Researcher: The target is cystatin-B from Clupeocephala: MLCGGTSQAKEADQEIQQLCDSMKPHAEQKAGKTYDVFTARSYKTQVVAGTNYFIKVHVGGDDHVHLRVHKQLPCNGGETSLSAMQQSKTHHDPIEFF

The starting antibody Fv, numbered sequentially along each chain, is: VH: QVQLVQSGAEVKKPGSSVKVSCKASGGIFGDLELSWVRQAPGQGLEWMGSIIPALGTANYAQKFQGRVTITADESTSTAYMELSSLRSEDTAVYYCAREGLLNTYHWGQGTLVTVSS VL: DIQMTQSPSSVSASVGDRVTITCRASQGIGNILNWYQQKPGKAPKLLIYAGSTLQSGVPSRFSGSGSGTDFTLTISSLQPEDFATYYCQQPKNGWTFGQGTKVEIK

Predicted starting complex, target first:
Amino acid sequence: MLCGGTSQAKEADQEIQQLCDSMKPHAEQKAGKTYDVFTARSYKTQVVAGTNYFIKVHVGGDDHVHLRVHKQLPCNGGETSLSAMQQSKTHHDPIEFF
Amino acid sequence: QVQLVQSGAEVKKPGSSVKVSCKASGGIFGDLELSWVRQAPGQGLEWMGSIIPALGTANYAQKFQGRVTITADESTSTAYMELSSLRSEDTAVYYCAREGLLNTYHWGQGTLVTVSS
Amino acid sequence: DIQMTQSPSSVSASVGDRVTITCRASQGIGNILNWYQQKPGKAPKLLIYAGSTLQSGVPSRFSGSGSGTDFTLTISSLQPEDFATYYCQQPKNGWTFGQGTKVEIK
């Protein structure tokens, strides 16, 4: 499990953006507002009985949110869910596990 | 855009081995399951095994246990399937398929392996 | 190992017909069952996952039902592009495919 070295955030790609698009309605519900901009910037992963994705998403101006999205193992159905969210982040705020 | 590109077709003799590669471009490689499935001419789909590259642990169908080895190299985003002790019945198209984040699978184009004397 | 028994092995049908394909698992798999469509020379395409959830971009004439051990794929009004082979697949414990159902023009 441990590989050594320091984990770094990865740049978001089209697959991460698609995941974010599917989570957007849930993020809007949690935030109590709509987002005209919802662009994934970067992410980190955490392997736990499945995988947690911690994603920095640009939502306009310098405003960002950090999403925690859990993806189940295939044997458990493989579903994704938005399990937590942090608002009022900047592009400089590092992705931390939460 | 996730793409899985497989190595080219191969012609092999009985008793030899074949190693097929599957390179992922775009998307996540290490955290998601990648499976190998084959299809003999005119036949159905047959799962051979899978790997989660970050964990390094492969799981094999009982039929292929002992003859198939599935590996992955995260640095090149490439998975491999090696089938040994080839027989004519192993003539098939071999596909890789990687689990997608949104309950889908991304499939390679397939690699024809022909086993003949 | 979970065996998947698919029936019928082939269906001869006309455009506009309703087609029903069944799949039975040798033990309970909840709703963890997928349906694939495959055309000659192409990789399989996922149509339905979780027994009944339609994959994005798949026409609504496709539907899935069932849970536990008995599952059904229905094409409500067959179109010319639907002539293909269909497979059920369980991903709960390894993968197992049904033997396939070929849907042909009558």

Modeller: All structures and binding outcomes here come from computation, not measurement.

Researcher: The first trial pairs VH G27S with VL P91L. The glycine, in CDR-H1, hydrogen-bonds through its backbone to target D13, while the proline, in CDR-L3, only grazes target P74 and C75. What happens?

Modeller: The pair is predicted to improve binding and enters the baseline. VH S27 keeps the D13 bond and adds hydrogen bonds to target K10, E11 and Y43, while VL L91 stays peripheral. A small hydroxyl plausibly suits this polar patch, though neither replacement is tested alone.

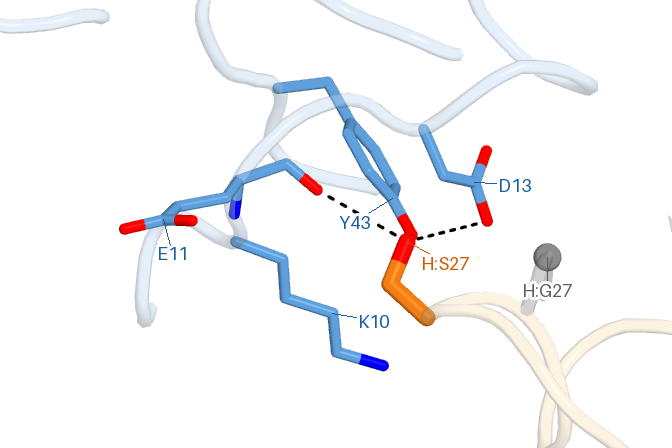
VH G27S beside target K10, E11, D13 and Y43, with the old binder laid onto the new pose; old side chains are gray, new ones orange and target residues blue. In every panel, a dashed line is a polar contact in that particular model; only those that persist from model to model count as bonds in the text.

Researcher: What about VH D31E? The aspartate hydrogen-bonds to target T45 and rests against T45 and T51, both in strands.

Modeller: This is a better predicted binder, so it becomes the baseline. Glutamate preserves those contacts and adds a salt bridge to target K10, probably thanks to its extra methylene. That bridge does not persist in later models.

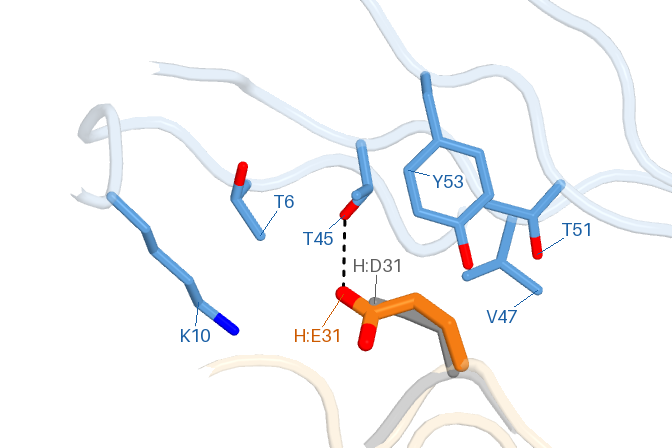
VH D31E with target K10, T45, V47 and T51.

Researcher: Next come VH A54I, VH H106F and VL L91N. The old residues lightly brush target V47, E15 and the P74–C75 pair, respectively.

Modeller: Together they are predicted to improve binding, and all are kept. VH I54, in CDR-H2, packs against target L2 and V47, while the other two remain marginal. Added hydrophobic contact is a reasonable explanation, but the credit belongs to the set.

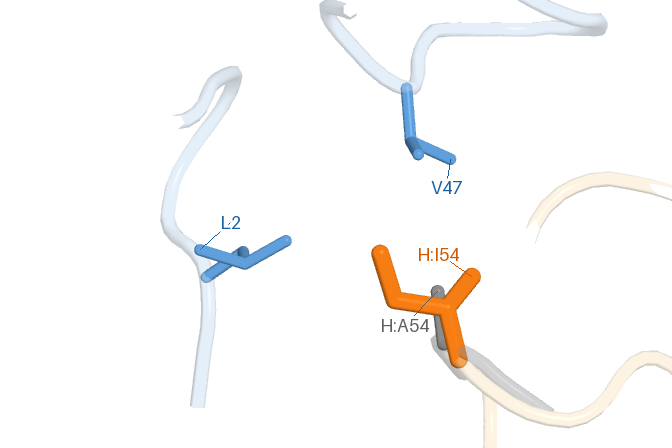
VH A54I with target L2 and V47.

Researcher: And VL I32L? This CDR-L1 isoleucine skims the target loop from P74 to G77.

Modeller: Predicted binding is essentially unchanged, and the baseline keeps isoleucine. Leucine settles against target C75, so this edge seems to accept either shape.

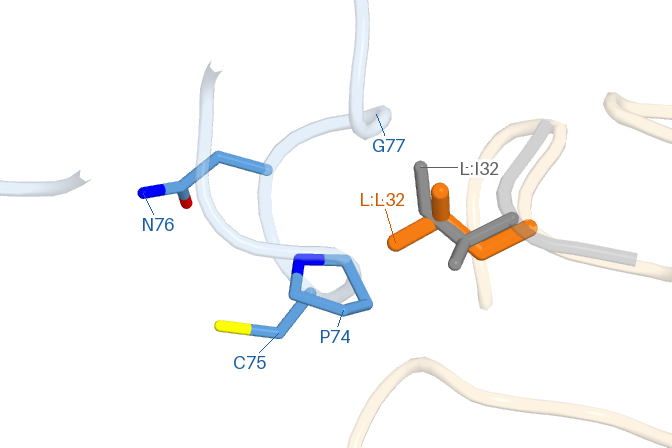
VL I32L with target P74, C75, N76 and G77.

Researcher: VH F106H restores the original histidine in CDR-H3, where phenylalanine hardly reaches target E15. Does it matter?

Modeller: It makes little difference to predicted binding, so phenylalanine stays. Histidine is just as peripheral. This suggests that the earlier triple replacement owes its gain to VH I54, VL N91 or both.

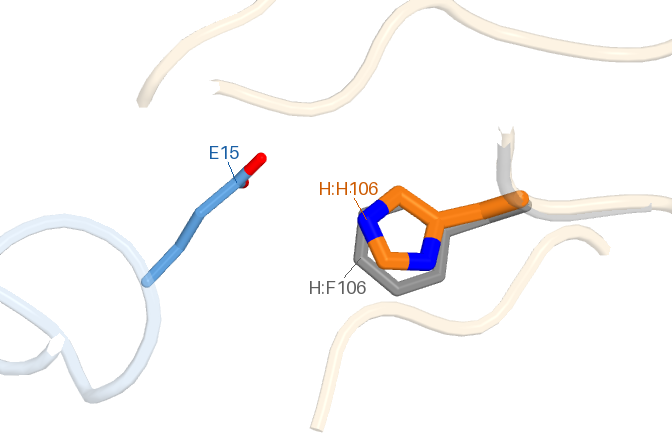
VH F106H with target E15.

Researcher: Now take VH R98S with VH G100D, both in CDR-H3. The arginine forms a salt bridge with target E15, and the glycine sits loosely by E15 and K71.

Modeller: The result is a far poorer predicted binder and is dropped. No reliable pose emerges, so new contacts cannot be read. Removing a positive partner for E15 while adding a negative charge nearby could be unfavorable, but the two effects cannot be separated.

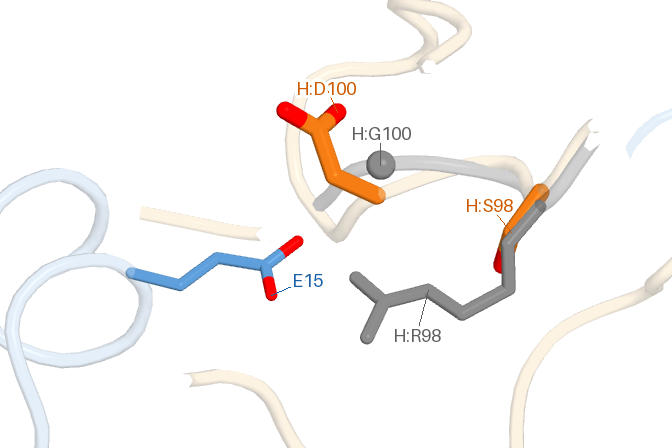
VH R98S and G100D near target E15, with the variant laid onto the earlier design's pose.

Researcher: How do VH L32A, VH F106Y and VL K92W fare? The leucine leans on target K71, the phenylalanine grazes E15, and the lysine hydrogen-bonds to the backbone of C75.

Modeller: They are predicted to impair binding severely, and none is kept. VH Y106 gains packing against E15, but VH A32 has no stable target contact and VL W92 loses the C75 bond. Those losses may outweigh the new contact.

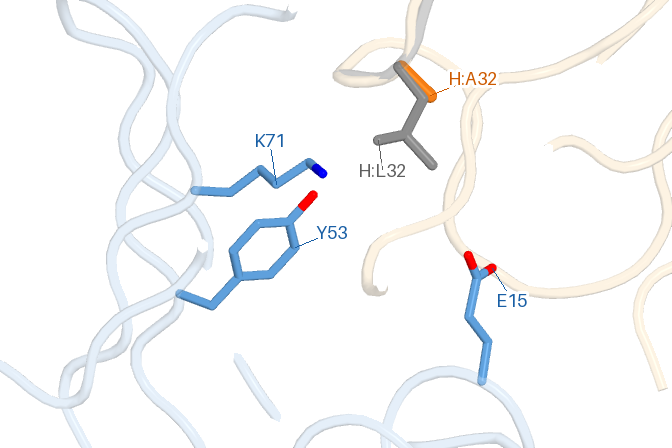
VH L32A with target E15, Y53 and K71.

Researcher: What of VH L101Q alone? This CDR-H3 leucine nestles among target E15, I16 and L19 on the helix and Y53 on a strand, and its backbone hydrogen-bonds to E15.

Modeller: Glutamine makes a much poorer predicted binder, with no trustworthy pose, so leucine stays. The site is largely hydrophobic, and burying an amide there would probably cost its hydrogen bonds to water without adequate compensation.

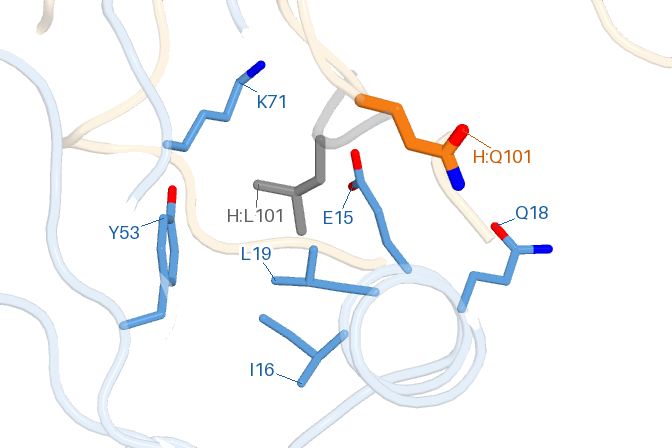
VH L101Q with target E15, I16, L19 and Y53, the variant laid onto the earlier design's pose.

Researcher: Another trial combines VH S27A, VH G100E and VL I32L. The serine hydrogen-bonds to target E11, D13 and Y43. The glycine lies near target E15 and K71, and the isoleucine skims the P74–G77 loop.

Modeller: This combination is predicted to impair binding greatly, and the baseline stands. VH A27 retains the backbone bond to D13 but loses the E11 and Y43 bonds. VH E100 makes little contact, and VL L32 again meets C75. Since that leucine is neutral alone, suspicion falls on the missing hydroxyl, the acid near E15, or both.

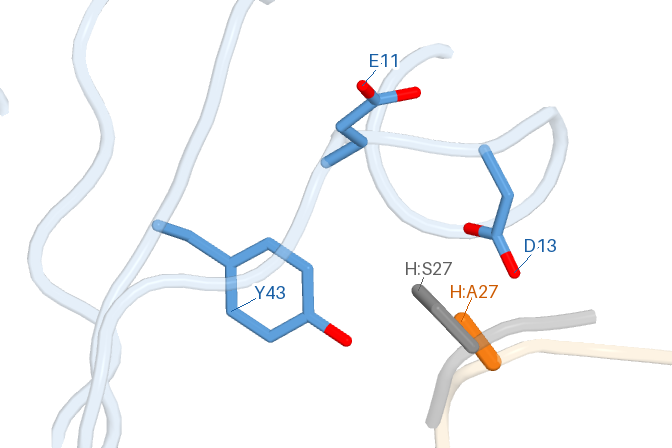
VH S27A with target E11, D13 and Y43.

Researcher: Suppose VH S27I comes with VH E31W. The serine has those same hydrogen bonds, while the glutamate bonds to target T45 and packs against T45 and T51.

Modeller: That gives a far poorer predicted binder whose placement is uncertain, and it is set aside. Both replacements put hydrophobic bulk where polar groups form hydrogen bonds. Lost bonds or crowding could be responsible, at either position.

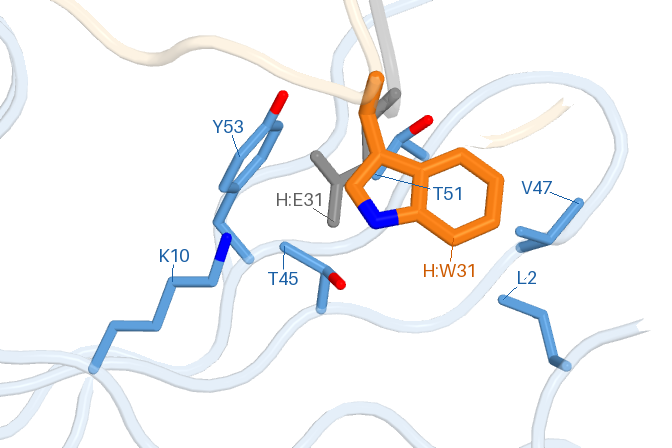
VH E31W with target K10, T45, V47 and T51, the variant laid onto the earlier design's pose.

Researcher: What does VL K92W do by itself, given the lysine's hydrogen bond to the target C75 backbone?

Modeller: It is predicted to impair binding, so lysine remains. Tryptophan merely brushes C75, apparently unable to replace the bond that a flexible amine supplies. The drop is smaller than when VH L32A and F106Y accompany it, suggesting that one or both of those add harm.

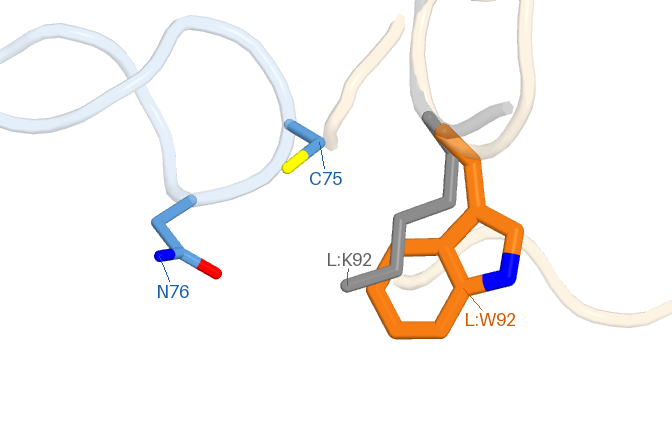
VL K92W with target C75 and N76.

Researcher: Then there is VH N103L. The CDR-H3 asparagine hydrogen-bonds to the backbone of target G77 and G78.

Modeller: Predicted binding holds about level, and the baseline retains asparagine. Leucine gives up those bonds but lies against target G78 and E79, so packing may compensate along this part of the loop.

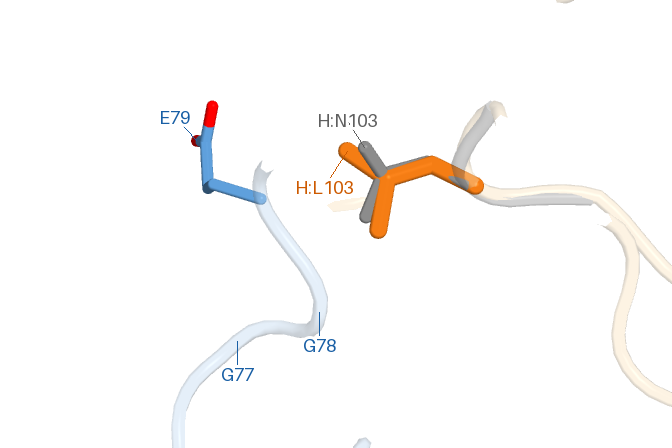
VH N103L with target G77, G78 and E79.

Researcher: Consider VH S27W with VH G100W. The serine bonds to target E11, D13 and Y43, and the glycine has only slight contact with E15 and K71.

Modeller: The double tryptophan is predicted to impair binding heavily and is discarded. Without a dependable pose, crowding is only an inference. Every variant that changes VH S27 or G100 from the baseline fares much worse, but always with other replacements present.

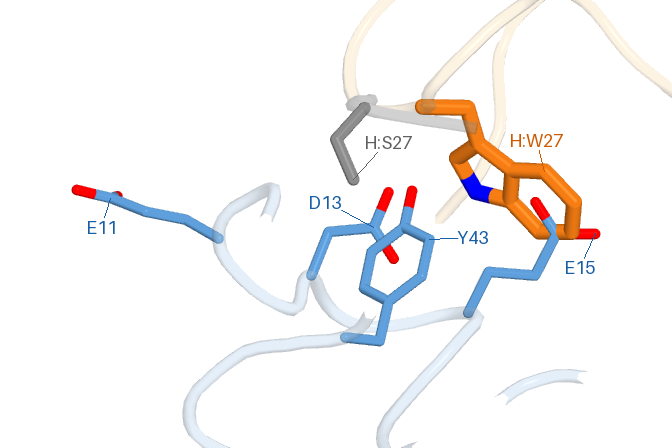
VH S27W with target E11, D13, E15 and Y43, the variant laid onto the earlier design's pose.

Researcher: How about VH G26L, VH L101V and VL N91D? The glycine grazes target D13, the leucine packs among E15, I16, L19 and Y53, and the asparagine just reaches P74 and C75.

Modeller: A poorer predicted binder results, leaving the baseline as it is. VH L26 packs against D13 and VL D91 remains marginal. VH V101 makes backbone bonds to E15 and K71 but no longer packs against I16, L19 or Y53. Valine may be too short for that hydrophobic site, although the other replacements could contribute.

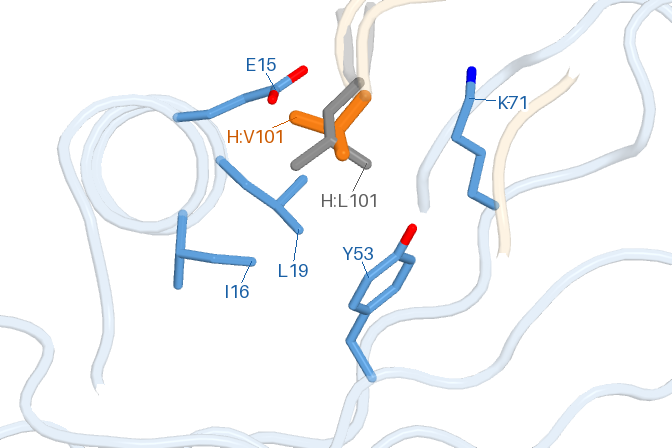
VH L101V with target E15, I16, L19, Y53 and K71.

Researcher: And VH L55S? This CDR-H2 leucine makes only glancing contact with target V47.

Modeller: Serine is predicted to improve binding and joins the baseline. It has no lasting target contact. VH S27 regains a backbone bond to target K10, but that also happens in neutral trials, so the contacts do not explain the gain. Perhaps a small polar residue better suits a position with so little to pack against.

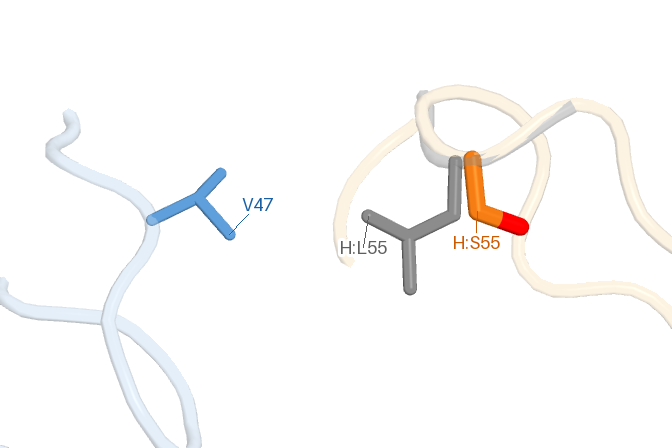
VH L55S with target V47.

Researcher: Which design comes out best overall?

Modeller: The baseline after that trial, a far better predicted binder than the start, with a confidently modelled interface. It carries VH G27S, D31E, A54I, L55S and H106F, plus VL P91N, and reads: VH: QVQLVQSGAEVKKPGSSVKVSCKASGSIFGELELSWVRQAPGQGLEWMGSIIPISGTANYAQKFQGRVTITADESTSTAYMELSSLRSEDTAVYYCAREGLLNTYFWGQGTLVTVSS VL: DIQMTQSPSSVSASVGDRVTITCRASQGIGNILNWYQQKPGKAPKLLIYAGSTLQSGVPSRFSGSGSGTDFTLTISSLQPEDFATYYCQQNKNGWTFGQGTKVEIK

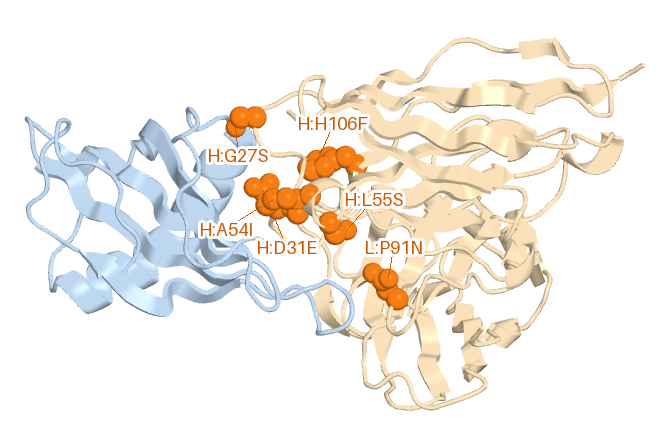
The final complex, with the target pale blue, the binder pale orange and side chains that differ from the start as orange spheres.

Researcher: So what does this target want from a binder?

Modeller: The predictions favor an interface carried mainly by CDR-H3 and CDR-H1. The clearest preference is a hydrophobic side chain at VH 101, with leucine reaching target I16, L19 and Y53. Around it, the modelled interface pairs VH R98 with target E15 and VH E99 with target K71, and retains glycine at VH 100, though none is tested alone.

In CDR-H1, they favor a small hydrogen-bonding serine at VH 27, glutamate over aspartate at VH 31, and probably leucine at VH 32 against target K71. CDR-H2 does well with isoleucine at VH 54 against target V47 and serine beside it. VL K92 supplies a useful bond to the target C75 backbone, while VL 32, VH 103 and VH 106 tolerate the alternatives tried alone.

The predictions argue against glutamine at VH 101 and tryptophan at VL 92. Less certainly, since the evidence comes from combinations, they disfavor shortening VH L101, removing VH R98, placing acid or bulk at VH 100, and putting large hydrophobic groups at VH 27 or 31.